A binder at this site on the DUF861 domain-containing protein of Pigmentiphaga aceris faces mixed chemistry. One loop presents leucine and alanine, while the nearby strands intersperse aromatic and aliphatic side chains with arginine, lysine and glutamate. The problem is to cover the nonpolar surface without stripping water from charges that then find no partner.

The target sequence is: MPVTVLSQTSTVALPEDGPLLASLTDPASRTGTLHIPLEGAGDNRTGVWECTPGRFARQLKNAELMHIVAGSCTFTPEGGEPHAISAGDTLFFPAHTRGMWEIHQTLRKVFVVFADIPEQ

The starting design, a 91-residue minibinder, is: MEIVVVEFNINYDESTKLADVYEKLEKVVDENLSKGKAVYLKLRITFRLKGKTKRRRLSKIVANRSGFISLMIDFKALLAEALGKDFSDQH

Structure prediction before any mutation:
């Protein structure tokens, strides 16, 4: 089974998604996403994401691992303390995490969204 | 702690920015929290989107920043329902 290398994730060009409709700031945060399907990773979703400064509420259905390659933000989980986050940090979000993102400097992450475990 | 009841009638159409709604609610919450008062926010929301009218109510006692975060998450969920969209930030 071949090894996959995600090269130059801090600088690779990302398809633009446009402004976030649910942004709580004006101008709205804008995002870009490069989806990178990985052989052998099942239904897990992997890629690179970027977000410009702004604030938005977040609801995660699935667990997600994120490695921050650039920028900075604060994430405040519902009922919890704010977390200052910057390049070099790795985060794990359990499924159903709710909270608030505030992006201070354009944030770029490498992510894995873990698929639901099927009942079999 | 004293609880101030504040009611809003919110008309939400295609010209409405969520950021403007957020700013309006945040101002009321911050003004009262800075005085040591919680806010019982009672929102009556009329969504006029995609040629449809949908009415919703959202109420929450906001005693701190976390309560306000919860309110805005719930508002986003109602907006998503009214648009027939999933506003998932998850890829």
């Amino acid at each position: 089974m071949p090894v996959t290398v995600l090269s130059q994730t801090s600088t690779v060009a990302l398809p633009e998604d446009g402004p976030l409709l649910a942004s709580l700031t004006d101008p709205a945060s804008r995002t870009g996403t490069l989806h990178i399907p990985l052989e052998g990773a099942g239904d897990n979703r992997t890629g690179v994401w970027e977000c410009t400064p702004g604030r938005f509420a977040r609801q995660l259905k699935n667990a997600e691992l994120m490695h921050i390659v650039a920028g900075s933000c604060t994430f405040t989980p519902e009922g919890g303390e704010p977390h200052a986050i910057s390049a070099g940090d790795t985060l794990f979000f359990p499924a159903h995490t709710r909270g608030m993102w505030e992006i201070h400097q354009t944030l770029r992450k490498v992510f894995v969204v873990f698929a639901d475990i099927p009942e079999q | 702690m004293e609880i101030v009841v504040v009611e809003f009638n919110i008309n939400y159409d295609e010209s409405t920015k969520l950021a403007d709604v957020y700013e309006k609610l945040e101002k009321v919450v911050d003004e009262n929290l800075s005085k040591g008062k919680a806010v019982y926010l009672k929102l009556r929301i009329t969504f006029r989107l995609k040629g449809k009218t949908k009415r919703r109510r959202l109420s929450k006692i906001v005693a701190n920043r976390s309560g306000f975060i919860s309110l805005m998450i719930d508002f986003k969920a109602l907006l998503a329902e009214a648009l027939g969209k999933d506003f998932s930030d998850q890829h």

All structures and binding effects described here, however reasonable, are computed and have not been measured.

The starting binder meets the target in three places. Helix 1 lies against the target loop around L24, helix 2 crosses target T76, E78 and R98 to M100, and the C-terminal tail reaches target W49, E64 and F111. Each mutant is made from the running best and compared with it. Changes are always in the binder, and target residues are labelled as such.

The first mutant combines F87→M and Q90→L in the tail. F87 rests on target L21 and A22, while Q90 hydrogen bonds to target E64 and the backbone of K61 and N62. The mutant is predicted to behave as a compromised binder. M87 moves to target Q59, L90 only grazes target L21 and A22, and binder H91 loses its hydrogen bond to target R45. Leucine cannot replace glutamine's polar bonds, which may loosen the tail.

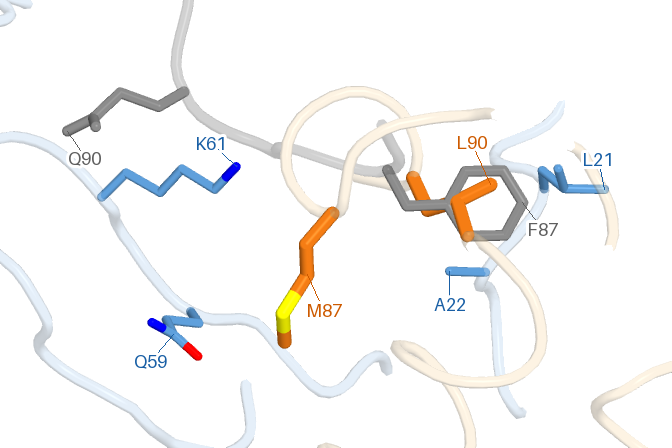
Q90→L and F87→M near target L21, A22, Q59 and K61, with the old binder laid onto the new pose, old side chains gray, new ones orange and target residues blue. These views use one predicted model apiece and draw its polar contacts as dashes; some don't hold up in repeat predictions, and the text doesn't count them.

A19→M and D74→Y replace an alanine that touches target L24 and T25 and an aspartate that pairs with target R98. On the computed evidence, this is a large loss for binding. No reliable bound arrangement emerges. Crowding at position 19 and removal of the salt bridge are both possible causes.

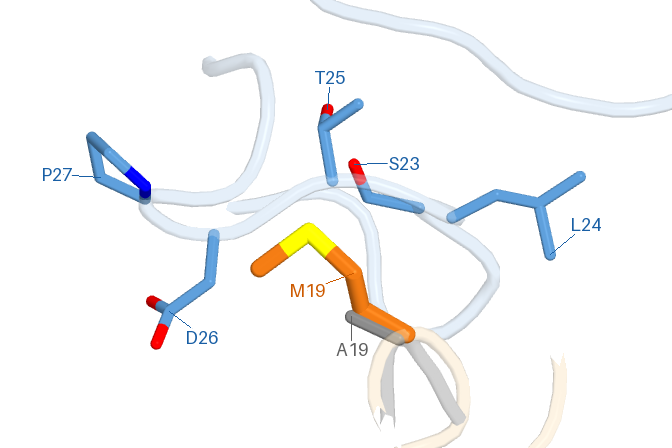
A19→M, laid onto the earlier design's pose, beside target S23 to P27.

K17→R and S66→T alter a salt bridge to target D26 and a hydrogen bond to the backbone of target G79. For predicted binding, the pair is strongly detrimental. Both interactions survive, binder E26 gains a salt bridge to target R55, and F87 leaves target A22. These contacts do not explain so large a drop.

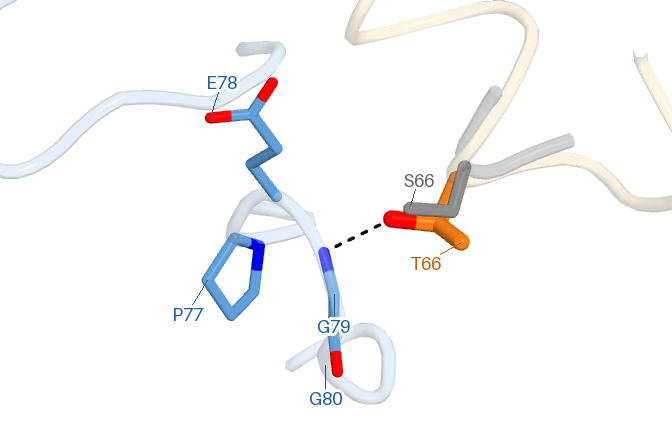
S66→T beside target P77, E78, G79 and G80.

M72→T changes a residue that skims target L24, and Q90→E changes the glutamine bonded to target E64. Modelled binding trails that of the running best by a wide margin, and the complex cannot be placed with confidence. Glutamate lacks the amide's hydrogen bond donor and could repel target E64, although the change at position 72 may also contribute.

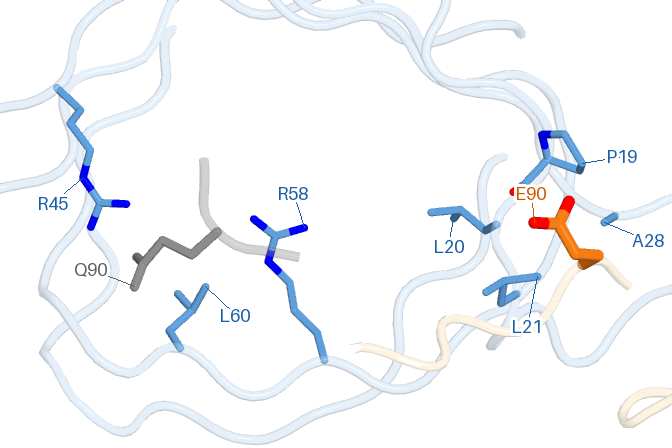
Q90→E, laid onto the earlier design's pose, with target L21, R45, R58 and L60.

I69→L is paired with F87→K. I69 sits against target T76, G99 and M100, and F87 against target L21 and A22. In this binder, the changes reduce predicted binding. L69 keeps target G99 and M100 but loses T76, while K87 merely brushes target Q59. New hydrogen bonds from D89 to the target Q59 backbone apparently do not repay the lost nonpolar contact.

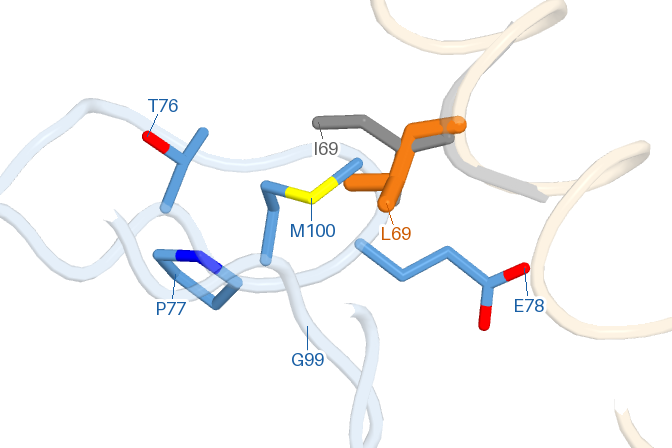
I69→L with target T76, E78, G99 and M100.

S66→R replaces the serine bonded to target G79, and H91→Y replaces a histidine that lies among target W49, K109 and F111. The mutant behaves computationally as a weaker binder. R66 lies along target G79 and G80 without the hydrogen bond, and F87 leaves target L21. Y91 keeps the aromatic neighbours and hydrogen bonds to target E64 and K109, so the contacts offer no clear cause.

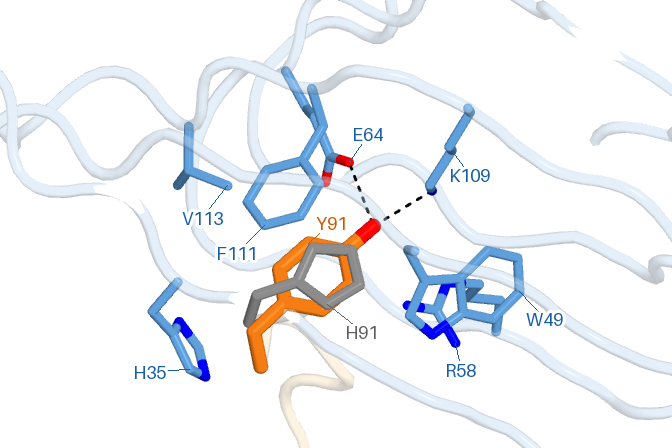
H91→Y among target H35, W49, E64, K109 and F111.

K17→M and F87→Q change the partner of target D26 and the ring on target L21 and A22. By prediction, this amounts to a major loss for binding. The mutant has no dependable docked position. A likely reading is that methionine gives up an ion pair just as glutamine puts a polar group against a greasy patch.

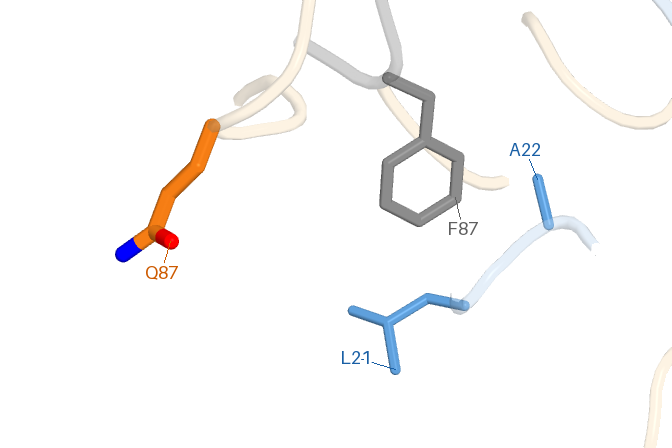
F87→Q, laid onto the earlier design's pose, near target L21 and A22.

M72→G and H91→F alter a marginal contact with target L24 and the histidine that hydrogen bonds to target K109. For binding to the target, the combination is expected to be highly detrimental, and its bound geometry is uncertain. Glycine may destabilize the middle of helix 2, and a phenylalanine side chain offers target K109 no ordinary hydrogen bond.

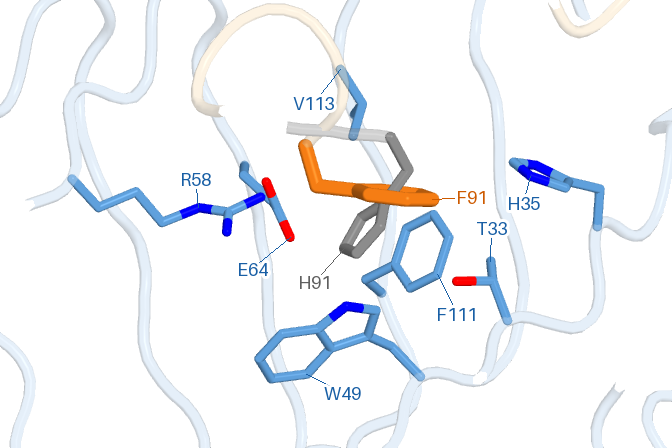
H91→F among target H35, W49, E64 and F111.

A19→S and Y22→F both lie in helix 1, where A19 touches target L24 and T25, and Y22 touches target L24 and R55. Computed binding falls far below that of the running best. Each new residue retains only target L24, and binder L18, I69 and S70 also shed contacts, though E26 and M72 gain some. The tyrosine hydroxyl may help seat the helix near target R55, but its effect is not isolated.

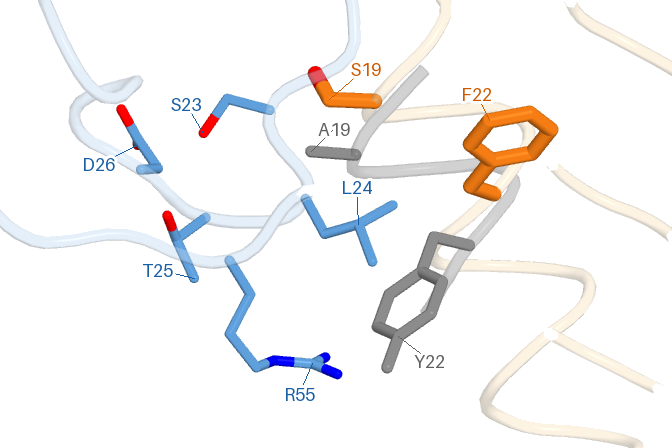
A19→S and Y22→F with target L24, T25, D26 and R55.

S70→K replaces a serine hydrogen bonded to target E78, and D89→W an aspartate lying against target F56 and R58. These changes sharply reduce modelled binding and leave no trustworthy structure of the complex. Lysine could in principle pair with target E78, but both new side chains are much larger and may not fit.

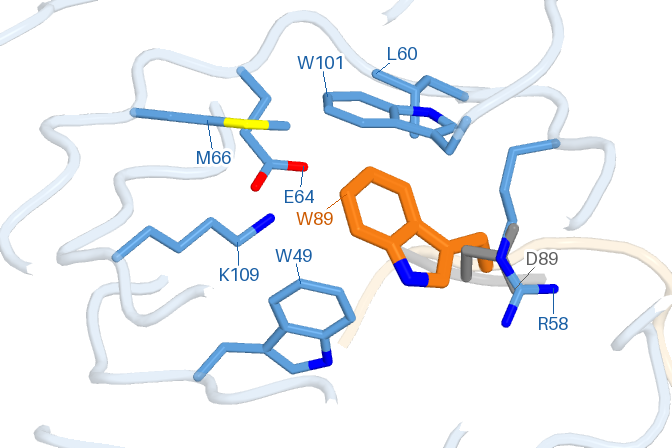
D89→W with target W49, R58, L60, E64 and K109.

I73→T alters the helix 2 contact with target R98 and G99, and D89→S the tail contact with target F56 and R58. The mutant is predicted to be a severely compromised binder, with no well-defined placement on the target. Threonine may put a hydroxyl where a nonpolar surface is preferred, and serine removes a negative charge near target R58.

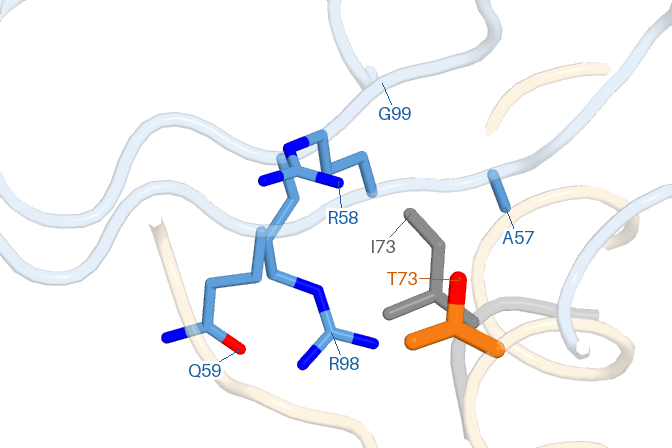
I73→T with target A57, R58, R98 and G99.

S66→G and I73→V are made, like every change so far, in the starting design, where S66 bonds to target G79 and I73 rests on target R98 and G99. As modelled, this is a gain for binding, and the mutant becomes the running best. G66 only grazes target E78 and G79, and V73 keeps target R98. With no contacts added, the cause is unclear, though smaller residues might let helix 2 settle more easily while valine keeps position 73 nonpolar.

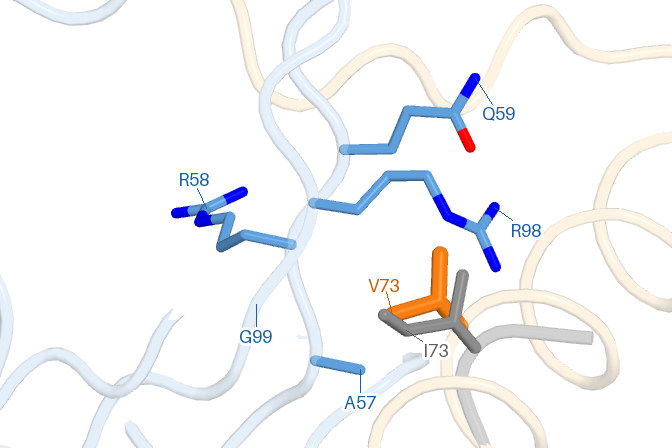
I73→V with target A57, R58, R98 and G99.

On this background, Y22→M and F87→Y replace the tyrosine against target L24 and R55 and the phenylalanine against target L21. For predicted binding, the pair is very detrimental. M22 holds only target L24, Y87 finds no lasting contact, and A19 loses target T25. The loss may reflect the missing contact with target R55, the disengaged ring at position 87, or both.

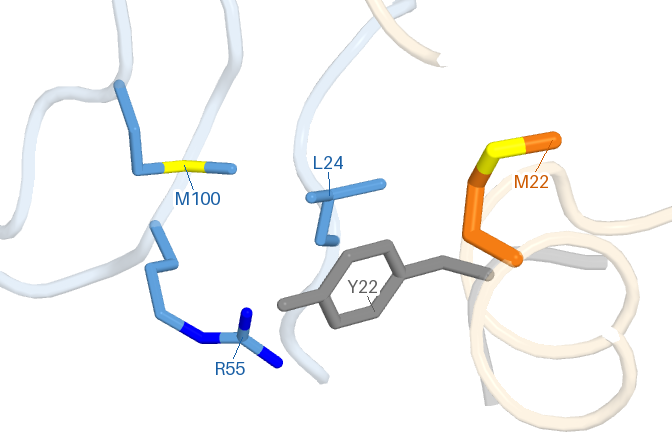
Y22→M with target L24, R55 and M100.

A19→S returns, now with K76→V. A19 touches target L24 and T25, while K76 touches target A22, bonds to the target A57 backbone and sits near the positive charge of target R58. Predicted binding surpasses that of the running best, and both changes are kept. S19 contacts target T25, V76 lightly meets target A22 and A57, V73 gains target A57 and R58, and F87 regains target A22. Relief of charge repulsion is a plausible reason. Serine at position 19 is evidently tolerated here, where Y22 is intact.

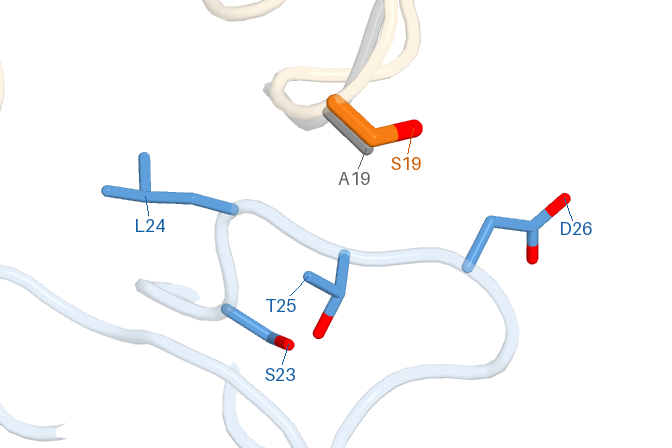
A19→S beside target S23, L24, T25 and D26.

S19→G and Y22→E replace the serine on target T25 and the tyrosine that lies on target L24 and R55 and now also hydrogen bonds to the arginine. In this binder, the changes lower computed binding. E22 keeps target L24 and forms a salt bridge with R55, but G19 scarcely reaches the target, and V73 loses target A57 and R58. The ion pair seems insufficient to offset removal of the ring and the serine side chain.

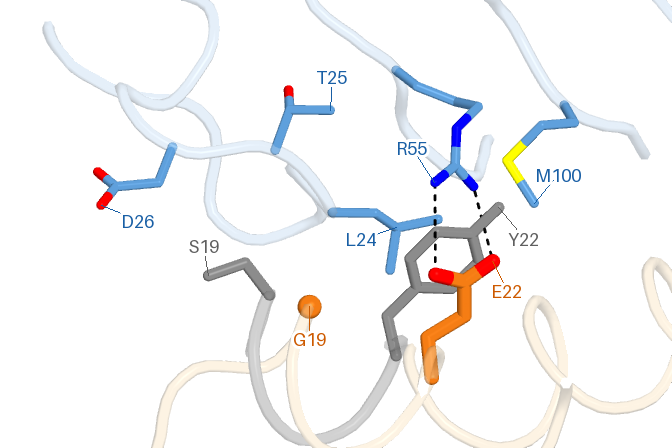
Y22→E and S19→G with target L24, T25, D26 and R55.

L79→Y and A80→F change two helix 2 residues that have no steady contact with the target. The mutant behaves as an improved binder in the prediction and becomes the running best. F80 covers target L21 and A22, Y79 just reaches target L21, and V76 settles onto target A22, although I69, S70 and V73 each give up a contact. Burial of the nonpolar loop probably explains the gain, with F80 the likelier, but unproven, contributor.

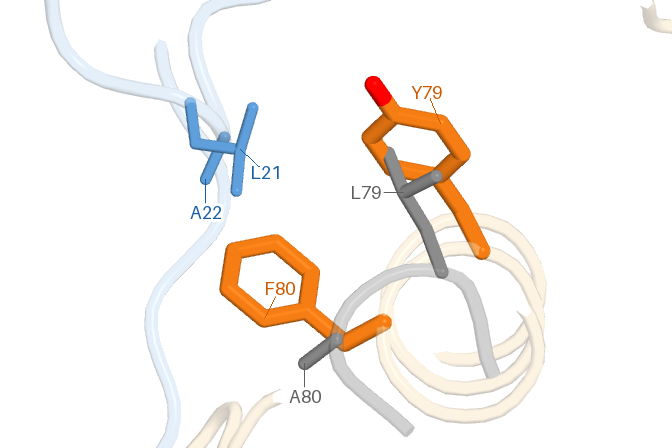
A80→F and L79→Y beside target L21 and A22.

S70→H and F80→W replace the serine bonded to target E78 and the new ring on target L21 and A22. The calculation makes this a loss for binding. W80 keeps both neighbours, whereas H70 touches target E78 without a hydrogen bond, and H91 loses its backbone bond to target H35. The lost polar bonds or the added bulk could be responsible.

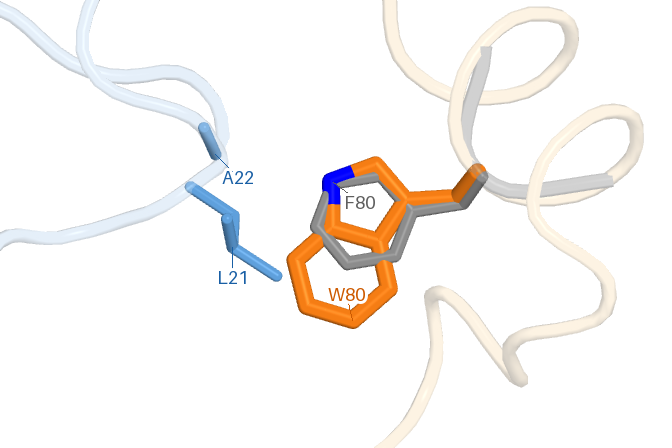
F80→W beside target L21 and A22.

The best design overall carries A19→S, S66→G, I73→V, K76→V, L79→Y and A80→F, and is predicted to bind far better than the start, with a confidently modelled interface.

Its sequence is: MEIVVVEFNINYDESTKLSDVYEKLEKVVDENLSKGKAVYLKLRITFRLKGKTKRRRLSKIVANRGGFISLMVDFVALYFEALGKDFSDQH

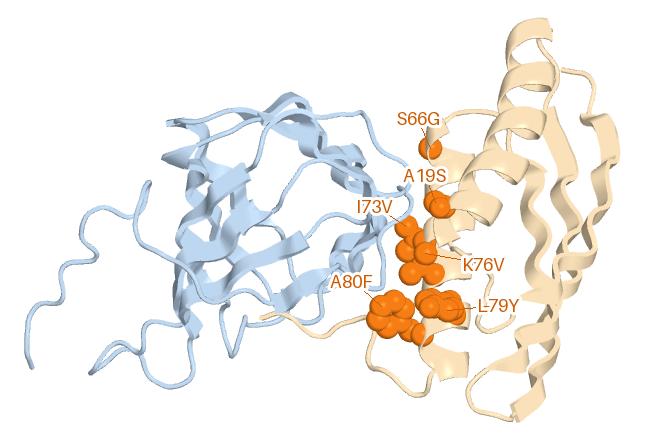
The whole final complex, with the target pale blue, the binder pale orange and side chains that differ from the start as orange spheres.

Because every mutant carries two changes, preferences at single positions remain inferences. The predictions favor nonpolar cover for target L21, A22 and L24, supplied by binder L18, Y22, V76 and F80. On helix 1, they favor lysine at 17 opposite target D26, alanine or serine at 19, and tyrosine at 22, which offers target R55 both a ring and a hydroxyl. On helix 2, they favor compact residues: glycine at 66, isoleucine at 69, serine at 70 for target E78, and valine at 73 and 76, with aspartate at 74 for target R98. In the tail, they favor keeping F87, which finally lies along target A57 to Q59, together with D89 and with Q90 and H91, whose polar groups engage target E64 and, for the histidine, K109.

The predictions argue against bulky residues at 19, 66 and 70, a positive charge at 76 beside target R58, a negative charge at 90 beside target E64, and replacement of the rings at 22 and 87. Overall, they favor a binder that keeps its polar anchors, presents small side chains along much of helix 2, and places an aromatic ring over the target's nonpolar loop.